# Mutating a minibinder against a heptose phosphatase

The starting design is a 63-residue minibinder that sets two helices and a small sheet against D,D-heptose 1,7-bisphosphate phosphatase from Chitinophagaceae. All structures and binding outcomes here are predictions, with no affinity measurements behind them.

Target: MDSSWTLFIDRDGVVNEEKKDDYIHKWEEFKFYEGAKEAFEIFSKKFGVIVMITNQRGVAKGLTQIGDLNHIHKNMKEEIVAAGGRIDNIYVCTEMESENRKPNPGMGLQAIKDFPAISLAKSIMIGNTLSDMKFGRNLGVAINIFLTTTQKEIVLPDQNIDVVFSDLISVARSISS

Starting design: MKLPYEELPEAVKELFRDGQYVENKEALEFLREELEKAGADYTLTPYKDSKGREWVFVELVKR

The two are predicted to dock like this:
């Protein structure tokens, strides 16, 4: 990977631990996976563009306030920056049905408009659900990486999955060599 | 030069613990580059799934 490559990355189940049958409503509930901040330090050296693509159904359902979500993302970015990492933009879908809701590619298409240097032929999607993998396929991402952080019983092979890793830091260590 | 399985980095052993099914040329090149950098001995085995899709199964040699 080099600065011509783009990283598309999910938030929940990839960067932060999920809550079973619930959402992360407040910053106090947000917990980085072990090594996630270190992974962003590595990614920032390897990728020219790093964008987060997240569905936030809790906001769509009125269970999470948008101001609290903004506070989560501000603090998350601050901790990533403090670890030497970078996120170039965060795209959020707060609607139940939308072209922006993964697996639909709308947030990725907006990222391409915002960052003309993005080449999909040199891009990676990292996610922990088949919805994330289908997003990558619908957008045209070159490599779909599936993390087994939350769904350990995924049936393989799957036409939506290119490479399987156990967690985010394992991806970062692989590309840093 | 190829290293014995036990001398491979733990990250490489974990990545290929259950092998990797690959259909995508870019993904295959990514995995092969990792294996070559590690000095790993590995196999590439054609695999055709029940829907007729063709894959390459990438796995470490553990001898």
């Amino acid at each position: 990977m080099d600065s011509s490559w783009t990283l598309f990355i999910d938030r929940d189940g990839v960067v932060n631990e999920e809550k079973k049958d619930d959402y992360i409503h407040k910053w106090e509930e947000f917990k980085f996976y072990e090594g996630a901040k270190e992974a962003f330090e590595i990614f920032s050296k390897k990728f020219g563009v790093i964008v987060m693509i997240t569905n936030q159904r809790g906001v769509a359902k009125g269970l999470t306030q948008i101001g609290d979500l903004n506070h989560i993302h501000k603090n998350m970015k601050e901790e990533i920056v403090a670890a030497g990492g970078r996120i170039d933009n965060i795209y959020v879908c707060t609607e139940m049905e939308s072209e922006n809701r993964k697996p639909n590619p709308g947030m990725g298409l907006q990222a391409i408009k915002d960052f003309p240097a993005i080449s999909l032929a040199k891009s990676i999607m990292i996610g922990n659900t088949l919805s994330d993998m289908k997003f990558g396929r619908n957008l045209g991402v070159a490599i779909n990486i599936f993390l087994t952080t939350t769904q350990k019983e995924i049936v393989l092979p799957d036409q939506n999955i290119d490479v399987v890793f156990s967690d985010l830091i394992s991806v970062a260590r692989s590309i840093s060599s | 030069m190829k290293l014995p399985y036990e001398e491979l980095p733990e990250a490489v052993k974990e990545l290929f613990r259950d092998g990797q099914y690959v259909e995508n040329k870019e993904a295959l090149e990514f995995l092969r580059e990792e294996l070559e950098k590690a000095g790993a001995d590995y196999t590439l085995t054609p695999y055709k799934d029940s829907k007729g899709r063709e894959w390459v199964f990438v796995e470490l040699v553990k001898r």

The binder's Leu15, Phe30 and Leu31 cover a hydrophobic patch around target Val163 and Phe165. Its Gln20 and Asn24 hydrogen-bond to the target backbone, while its Tyr21, Tyr47, Arg53 and Trp55 meet the target loop from Leu156 to Gln159. Each design below is built from, and compared with, the best so far, called the working design.

## Design 1: N24Y

Binder Asn24, a loop residue hydrogen-bonded to the backbone of target Ala142, becomes tyrosine. Predicted affinity is far lower, and the starting design stays. No reliable binding arrangement emerges, perhaps because tyrosine cannot reproduce that hydrogen bond.

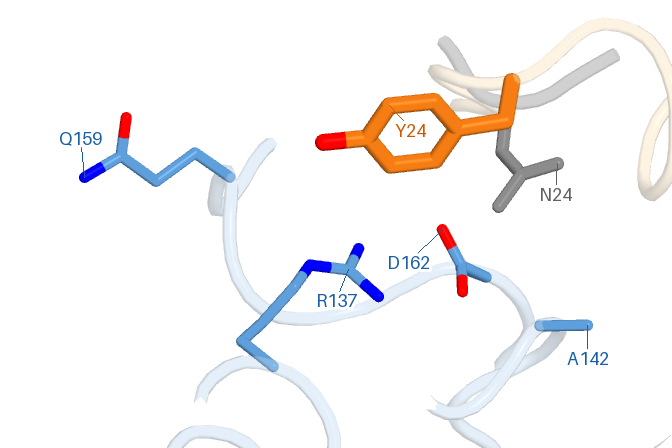
N24Y overlaid on the earlier pose near Ala142 and Asp162, with the old side chain gray, the new one orange and target residues blue. Here and below, any dashes link polar atoms that lie close in one sampled model; the description keeps to bonds found in a majority of the models.

## Design 2: N24Y, E26P, E34I

The same tyrosine now accompanies two mutations in binder helix 2, where Glu26 touches target Ile143 and Glu34 hydrogen-bonds to target Ser174. Predicted binding is improved, and this becomes the working design. Pro26 rests on target Ile143 and Ile34 on target Ser174, while Tyr24 finds no lasting partner. Replacing the glutamates with nonpolar residues probably outweighs the tyrosine's cost, though their contributions cannot be separated.

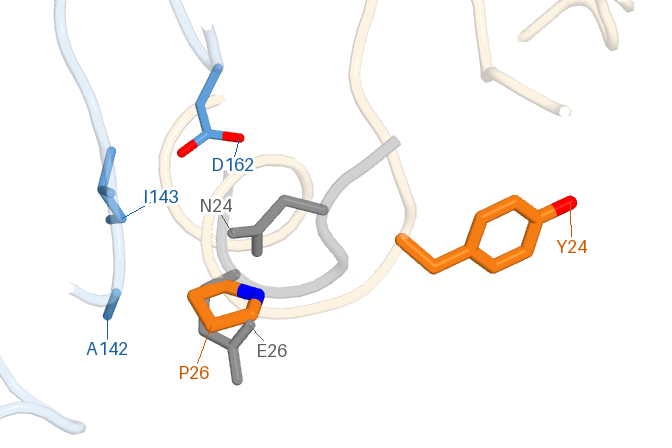
N24Y and E26P beside target Ala142, Ile143 and Asp162.

## Design 3: E14D, K37Y, Y47R

Binder Glu14 grazes target Ser166, Lys37 hydrogen-bonds to the backbone of target Ser177, and Tyr47 lies against target Pro157. With all three replaced, predicted binding is essentially unchanged, so none is kept. Asp14 hydrogen-bonds to target Ser166 and Tyr37 touches target Ser177, but Arg47 disengages. Gains and losses may cancel.

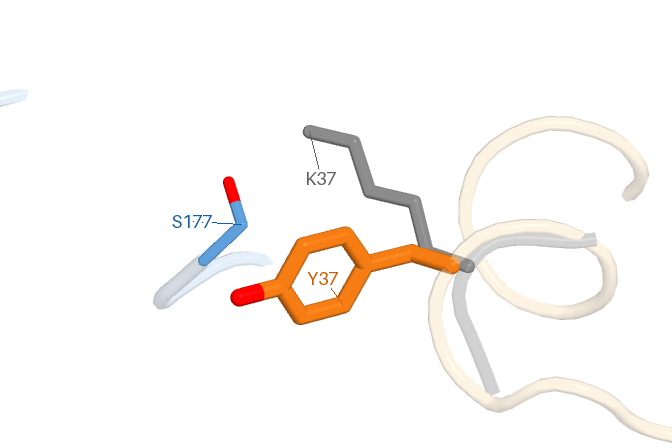
K37Y beside target Ser177.

## Design 4: P26E, F30A

In binder helix 2, Pro26 touches target Ile143, and Phe30 reaches target Met1, Ile143, Ile145, Val163, Phe165 and Ile175. Substituting glutamate and alanine is predicted to weaken binding greatly, and both are dropped. The binder's placement becomes uncertain. Losing the ring is the likelier cause, although the paired mutations cannot establish that.

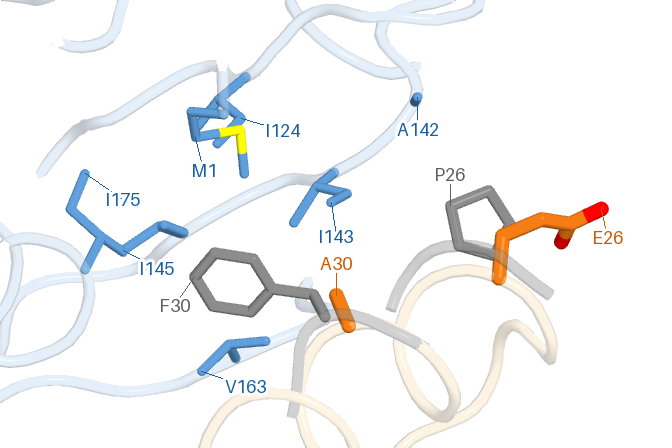
F30A and P26E overlaid on the earlier pose near target Ile143, Ile145 and Val163.

## Design 5: E6D, Y24N

Binder Glu6 becomes aspartate and Tyr24 returns to asparagine; neither loop residue has a persistent target contact beforehand. This design is predicted to bind much more tightly, and both mutations carry forward. Asn24 now hydrogen-bonds to target Asp162. Since Asp6 remains unengaged, position 24 is the more plausible source, consistent with Design 1.

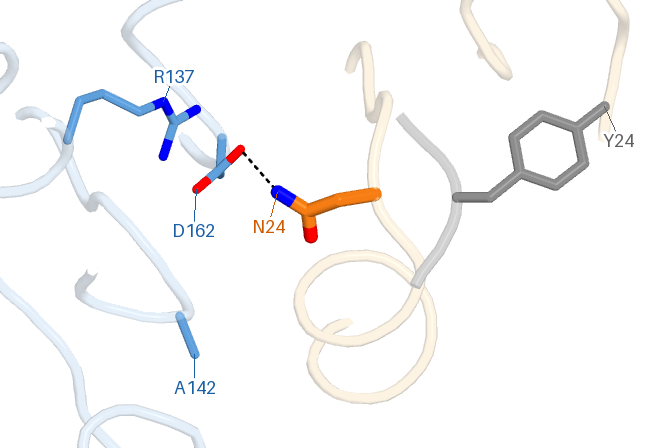
Y24N near target Arg137, Ala142 and Asp162.

## Design 6: L15F

Leu15, in binder helix 1, leans on target Phe165. With phenylalanine there, predicted affinity is much lower, so leucine stays. The complex has no dependable geometry, suggesting that a rigid ring fits this space poorly.

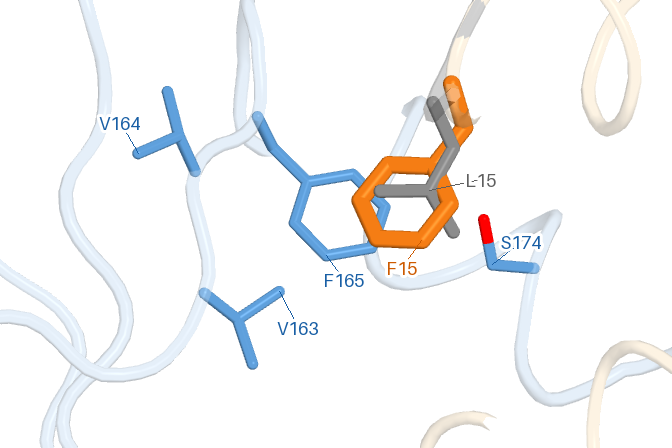
L15F near target Val163, Phe165 and Ser174.

## Design 7: L15Y

Tyrosine next replaces the same leucine against target Phe165. Predicted binding is sharply reduced, and the mutation is discarded. Again the binder cannot be placed reliably, which points to aromatic bulk as the shared problem.

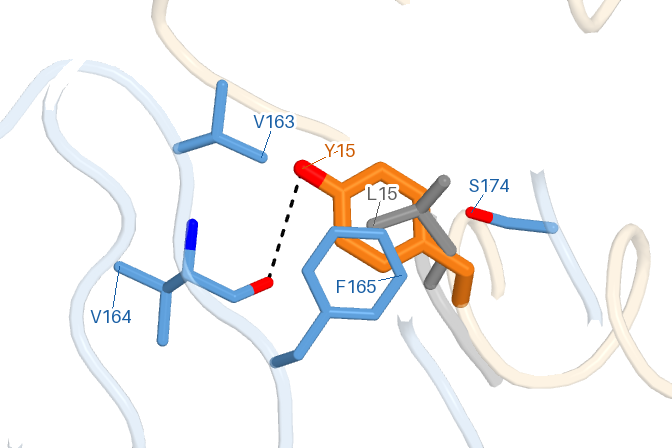
L15Y near target Val163, Phe165 and Ser174.

## Design 8: Y5F, Y21P, N24Y

Binder Tyr5 has no regular target partner, Tyr21 in strand 1 contacts target Leu156 and Pro157, and Asn24 bonds to target Asp162. The triple mutant is predicted to bind far more weakly and is set aside. It has no well-defined docking position. Proline may disrupt the strand, and N24Y has already proved costly alone.

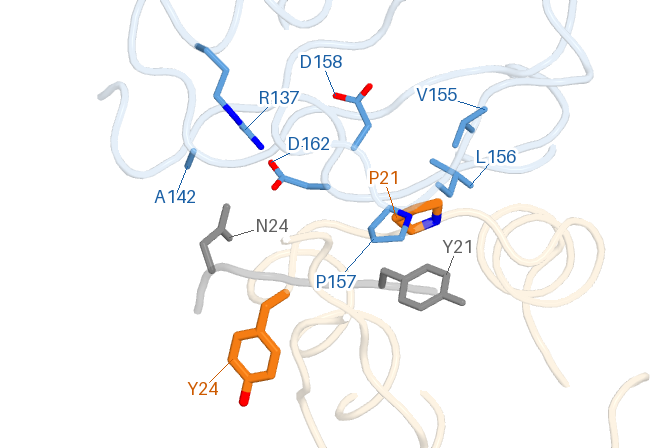
Y21P and N24Y overlaid on the earlier pose near target Leu156, Pro157 and Asp162.

## Design 9: A27L

Binder Ala27, whose methyl group in helix 2 meets target Asp162, grows to leucine. Predicted affinity is far lower, and alanine is retained. No convincing complex forms, possibly because the longer side chain holds the helix away.

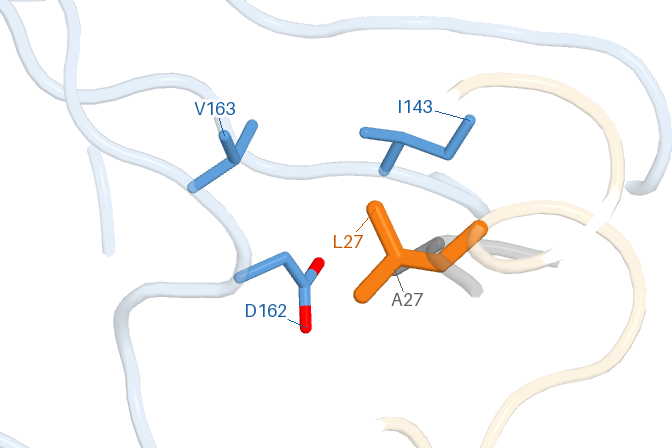
A27L beside target Ile143, Asp162 and Val163.

## Design 10: P26D

Aspartate replaces binder Pro26, which contacts target Ile143. Predicted binding is about the same, so proline remains. Asp26 keeps that contact. Both residues suit the first turn of a helix, which may explain the tolerance.

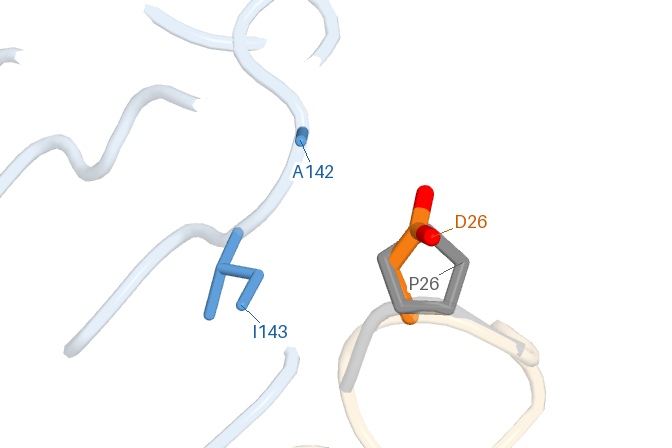
P26D beside target Ala142 and Ile143.

## Design 11: Q20I, Y21H, L31I

Binder Gln20 hydrogen-bonds to the backbone of target Val164, Tyr21 covers target Leu156 and Pro157, and Leu31 meets target Val163. Together the mutations are predicted to weaken binding severely, and none is kept. The bound arrangement is unresolved. An isoleucine side chain cannot make glutamine's hydrogen bond, but any of the three could contribute.

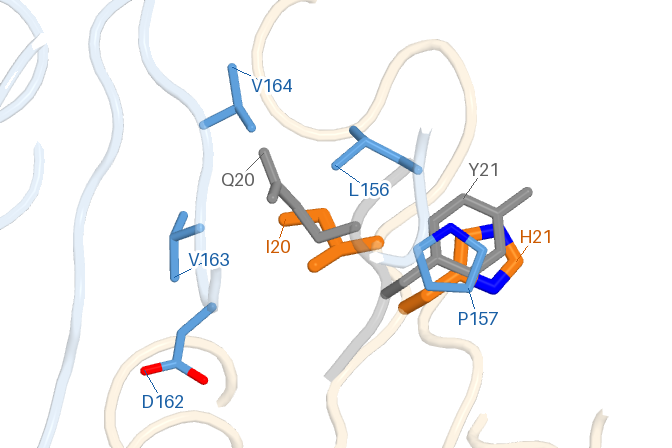
Y21H and Q20I near target Leu156, Pro157 and Val164.

## Design 12: F30V

Binder Phe30, spanning the target's hydrophobic patch, shrinks to valine. Predicted binding is greatly reduced, and the working design stands. Val30 only brushes target Met1 and Ile143. This single mutation supports the suspicion from Design 4: the site seems to need the ring's reach as well as its hydrophobicity.

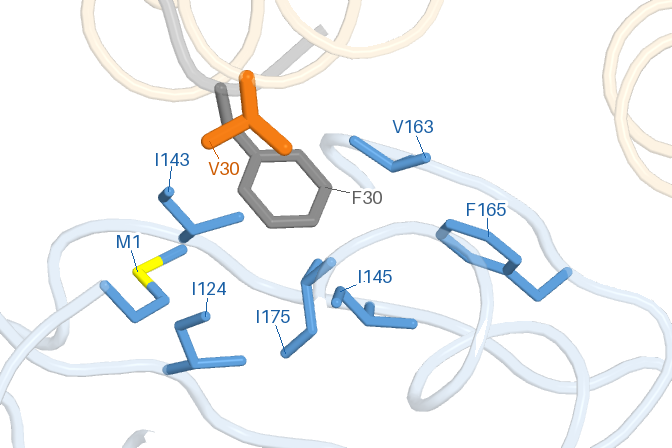
F30V among target Met1, Ile143, Phe165 and Ile175.

## Design 13: A27I

Isoleucine replaces binder Ala27 against target Asp162. The design is predicted to bind much more weakly and is dropped. Ile27 touches target Ile143 as well as Asp162, but binder Asn24 loses its hydrogen bond and Pro26 its contact. As with leucine, extra bulk probably displaces the neighbors.

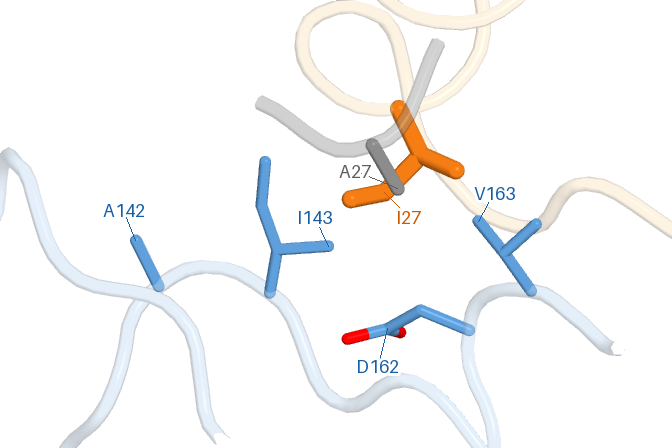
A27I near target Ile143 and Asp162.

## Design 14: K25R

Lys25, in binder helix 2 and without a consistent target contact, becomes arginine. Predicted affinity is about level, and lysine stays. Arg25 is equally unengaged, so this charge-preserving swap probably matters little to the interface.

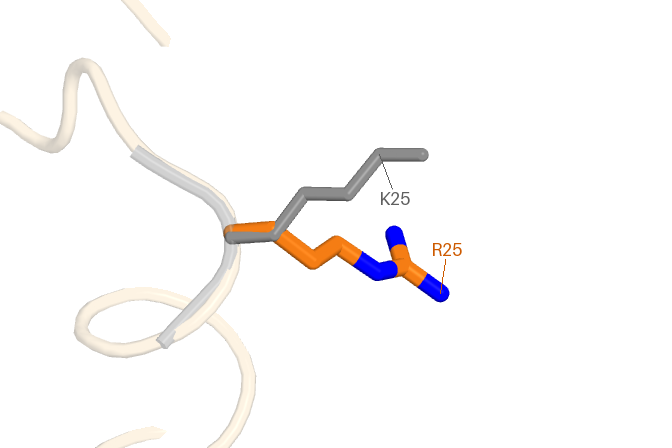
K25R, with no target residue close enough to draw.

## Design 15: A11N

Ala11, in binder helix 1, sits against target Arg173. With asparagine there, predicted affinity is higher, giving a new working design. Asn11 hydrogen-bonds to target Ser174, a polar pairing that likely offers more than the methyl contact.

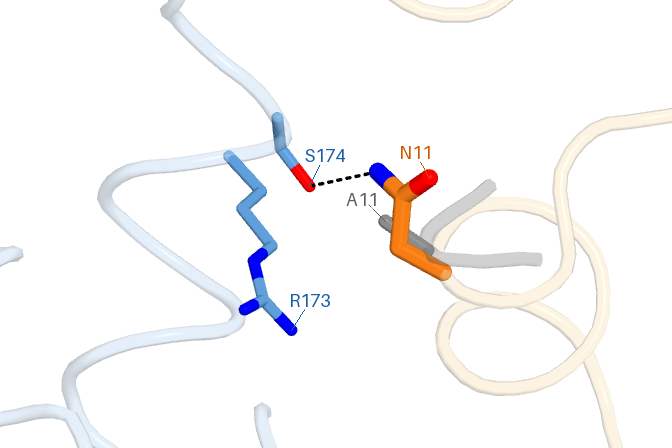
A11N beside target Arg173 and Ser174.

## Design 16: I34H

Histidine replaces binder Ile34, which also touches target Ser174. Predicted binding is strongly reduced, so isoleucine remains. His34 hydrogen-bonds to that serine's backbone, but binder Asn11 loses its bond and Phe30 loses contact with target Ile145. The new bond apparently fails to repay the disturbance around it.

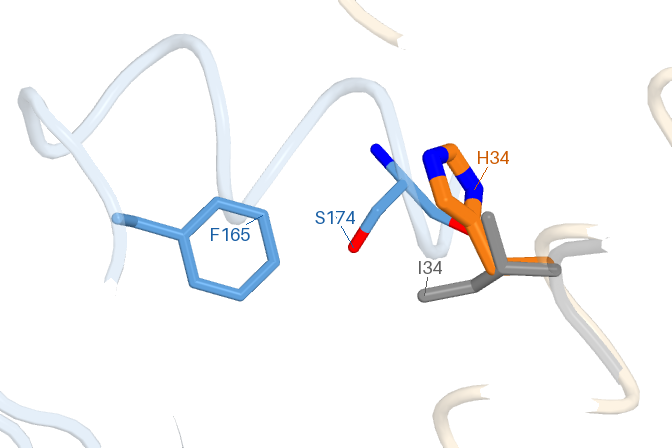
I34H near target Phe165 and Ser174.

## Design 17: N24R

Binder Asn24, hydrogen-bonded to target Asp162, becomes arginine. The mutation is predicted to strengthen binding and is kept. Arg24 forms a salt bridge with target Asp162 and a hydrogen bond to the backbone of target Ala142. It also lies against target Arg137, where those bonds seem to outweigh the repulsion between like charges. Since arginine fits, size alone is unlikely to explain tyrosine's cost here.

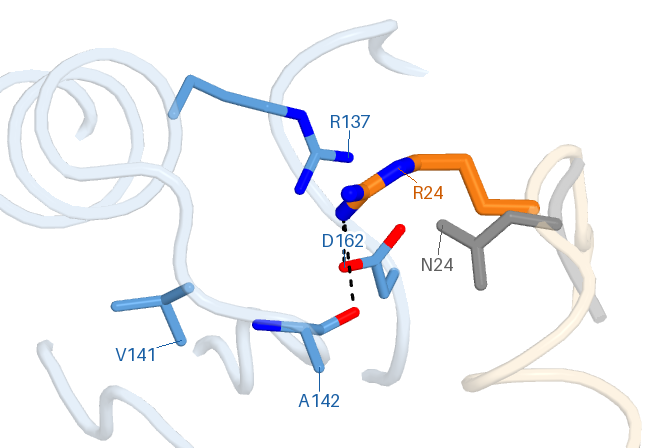
N24R among target Arg137, Ala142 and Asp162.

## The resulting design

Design 17 ranks best overall, with predicted affinity far higher than the start. It carries E6D, A11N, N24R, E26P and E34I, and its interface is modelled with confidence.

Final design: MKLPYDELPENVKELFRDGQYVERKPALEFLREILEKAGADYTLTPYKDSKGREWVFVELVKR

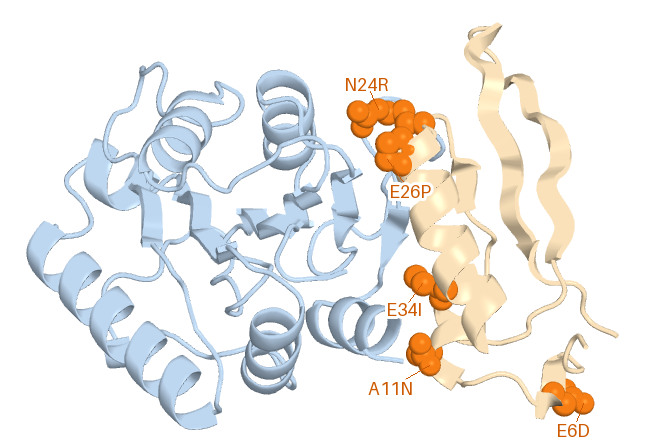
The final complex, with the target pale blue, the binder pale orange and side chains that differ from the start as orange spheres.

## What this target wants from a binder

The predictions favor a closely fitted hydrophobic center: the binder's Phe30 ring across the patch around target Ile143, Val163 and Phe165, with aliphatic Leu15 and small Ala27 alongside. They disfavor shrinking position 30, putting aromatics at 15 or adding bulk at 27.

Around that center they favor matched polar groups, with binder Arg24 reaching target Asp162 and Ala142, and binder Asn11 reaching target Ser174. Tyrosine at 24 and histidine at 34 are best avoided. Binder Gln20, Tyr21 and Leu31 are prudent to retain, although they change only in combinations, while positions 25 and 26 tolerate arginine and aspartate respectively. An added contact does not by itself improve predicted binding, so check what each mutation costs its neighbors.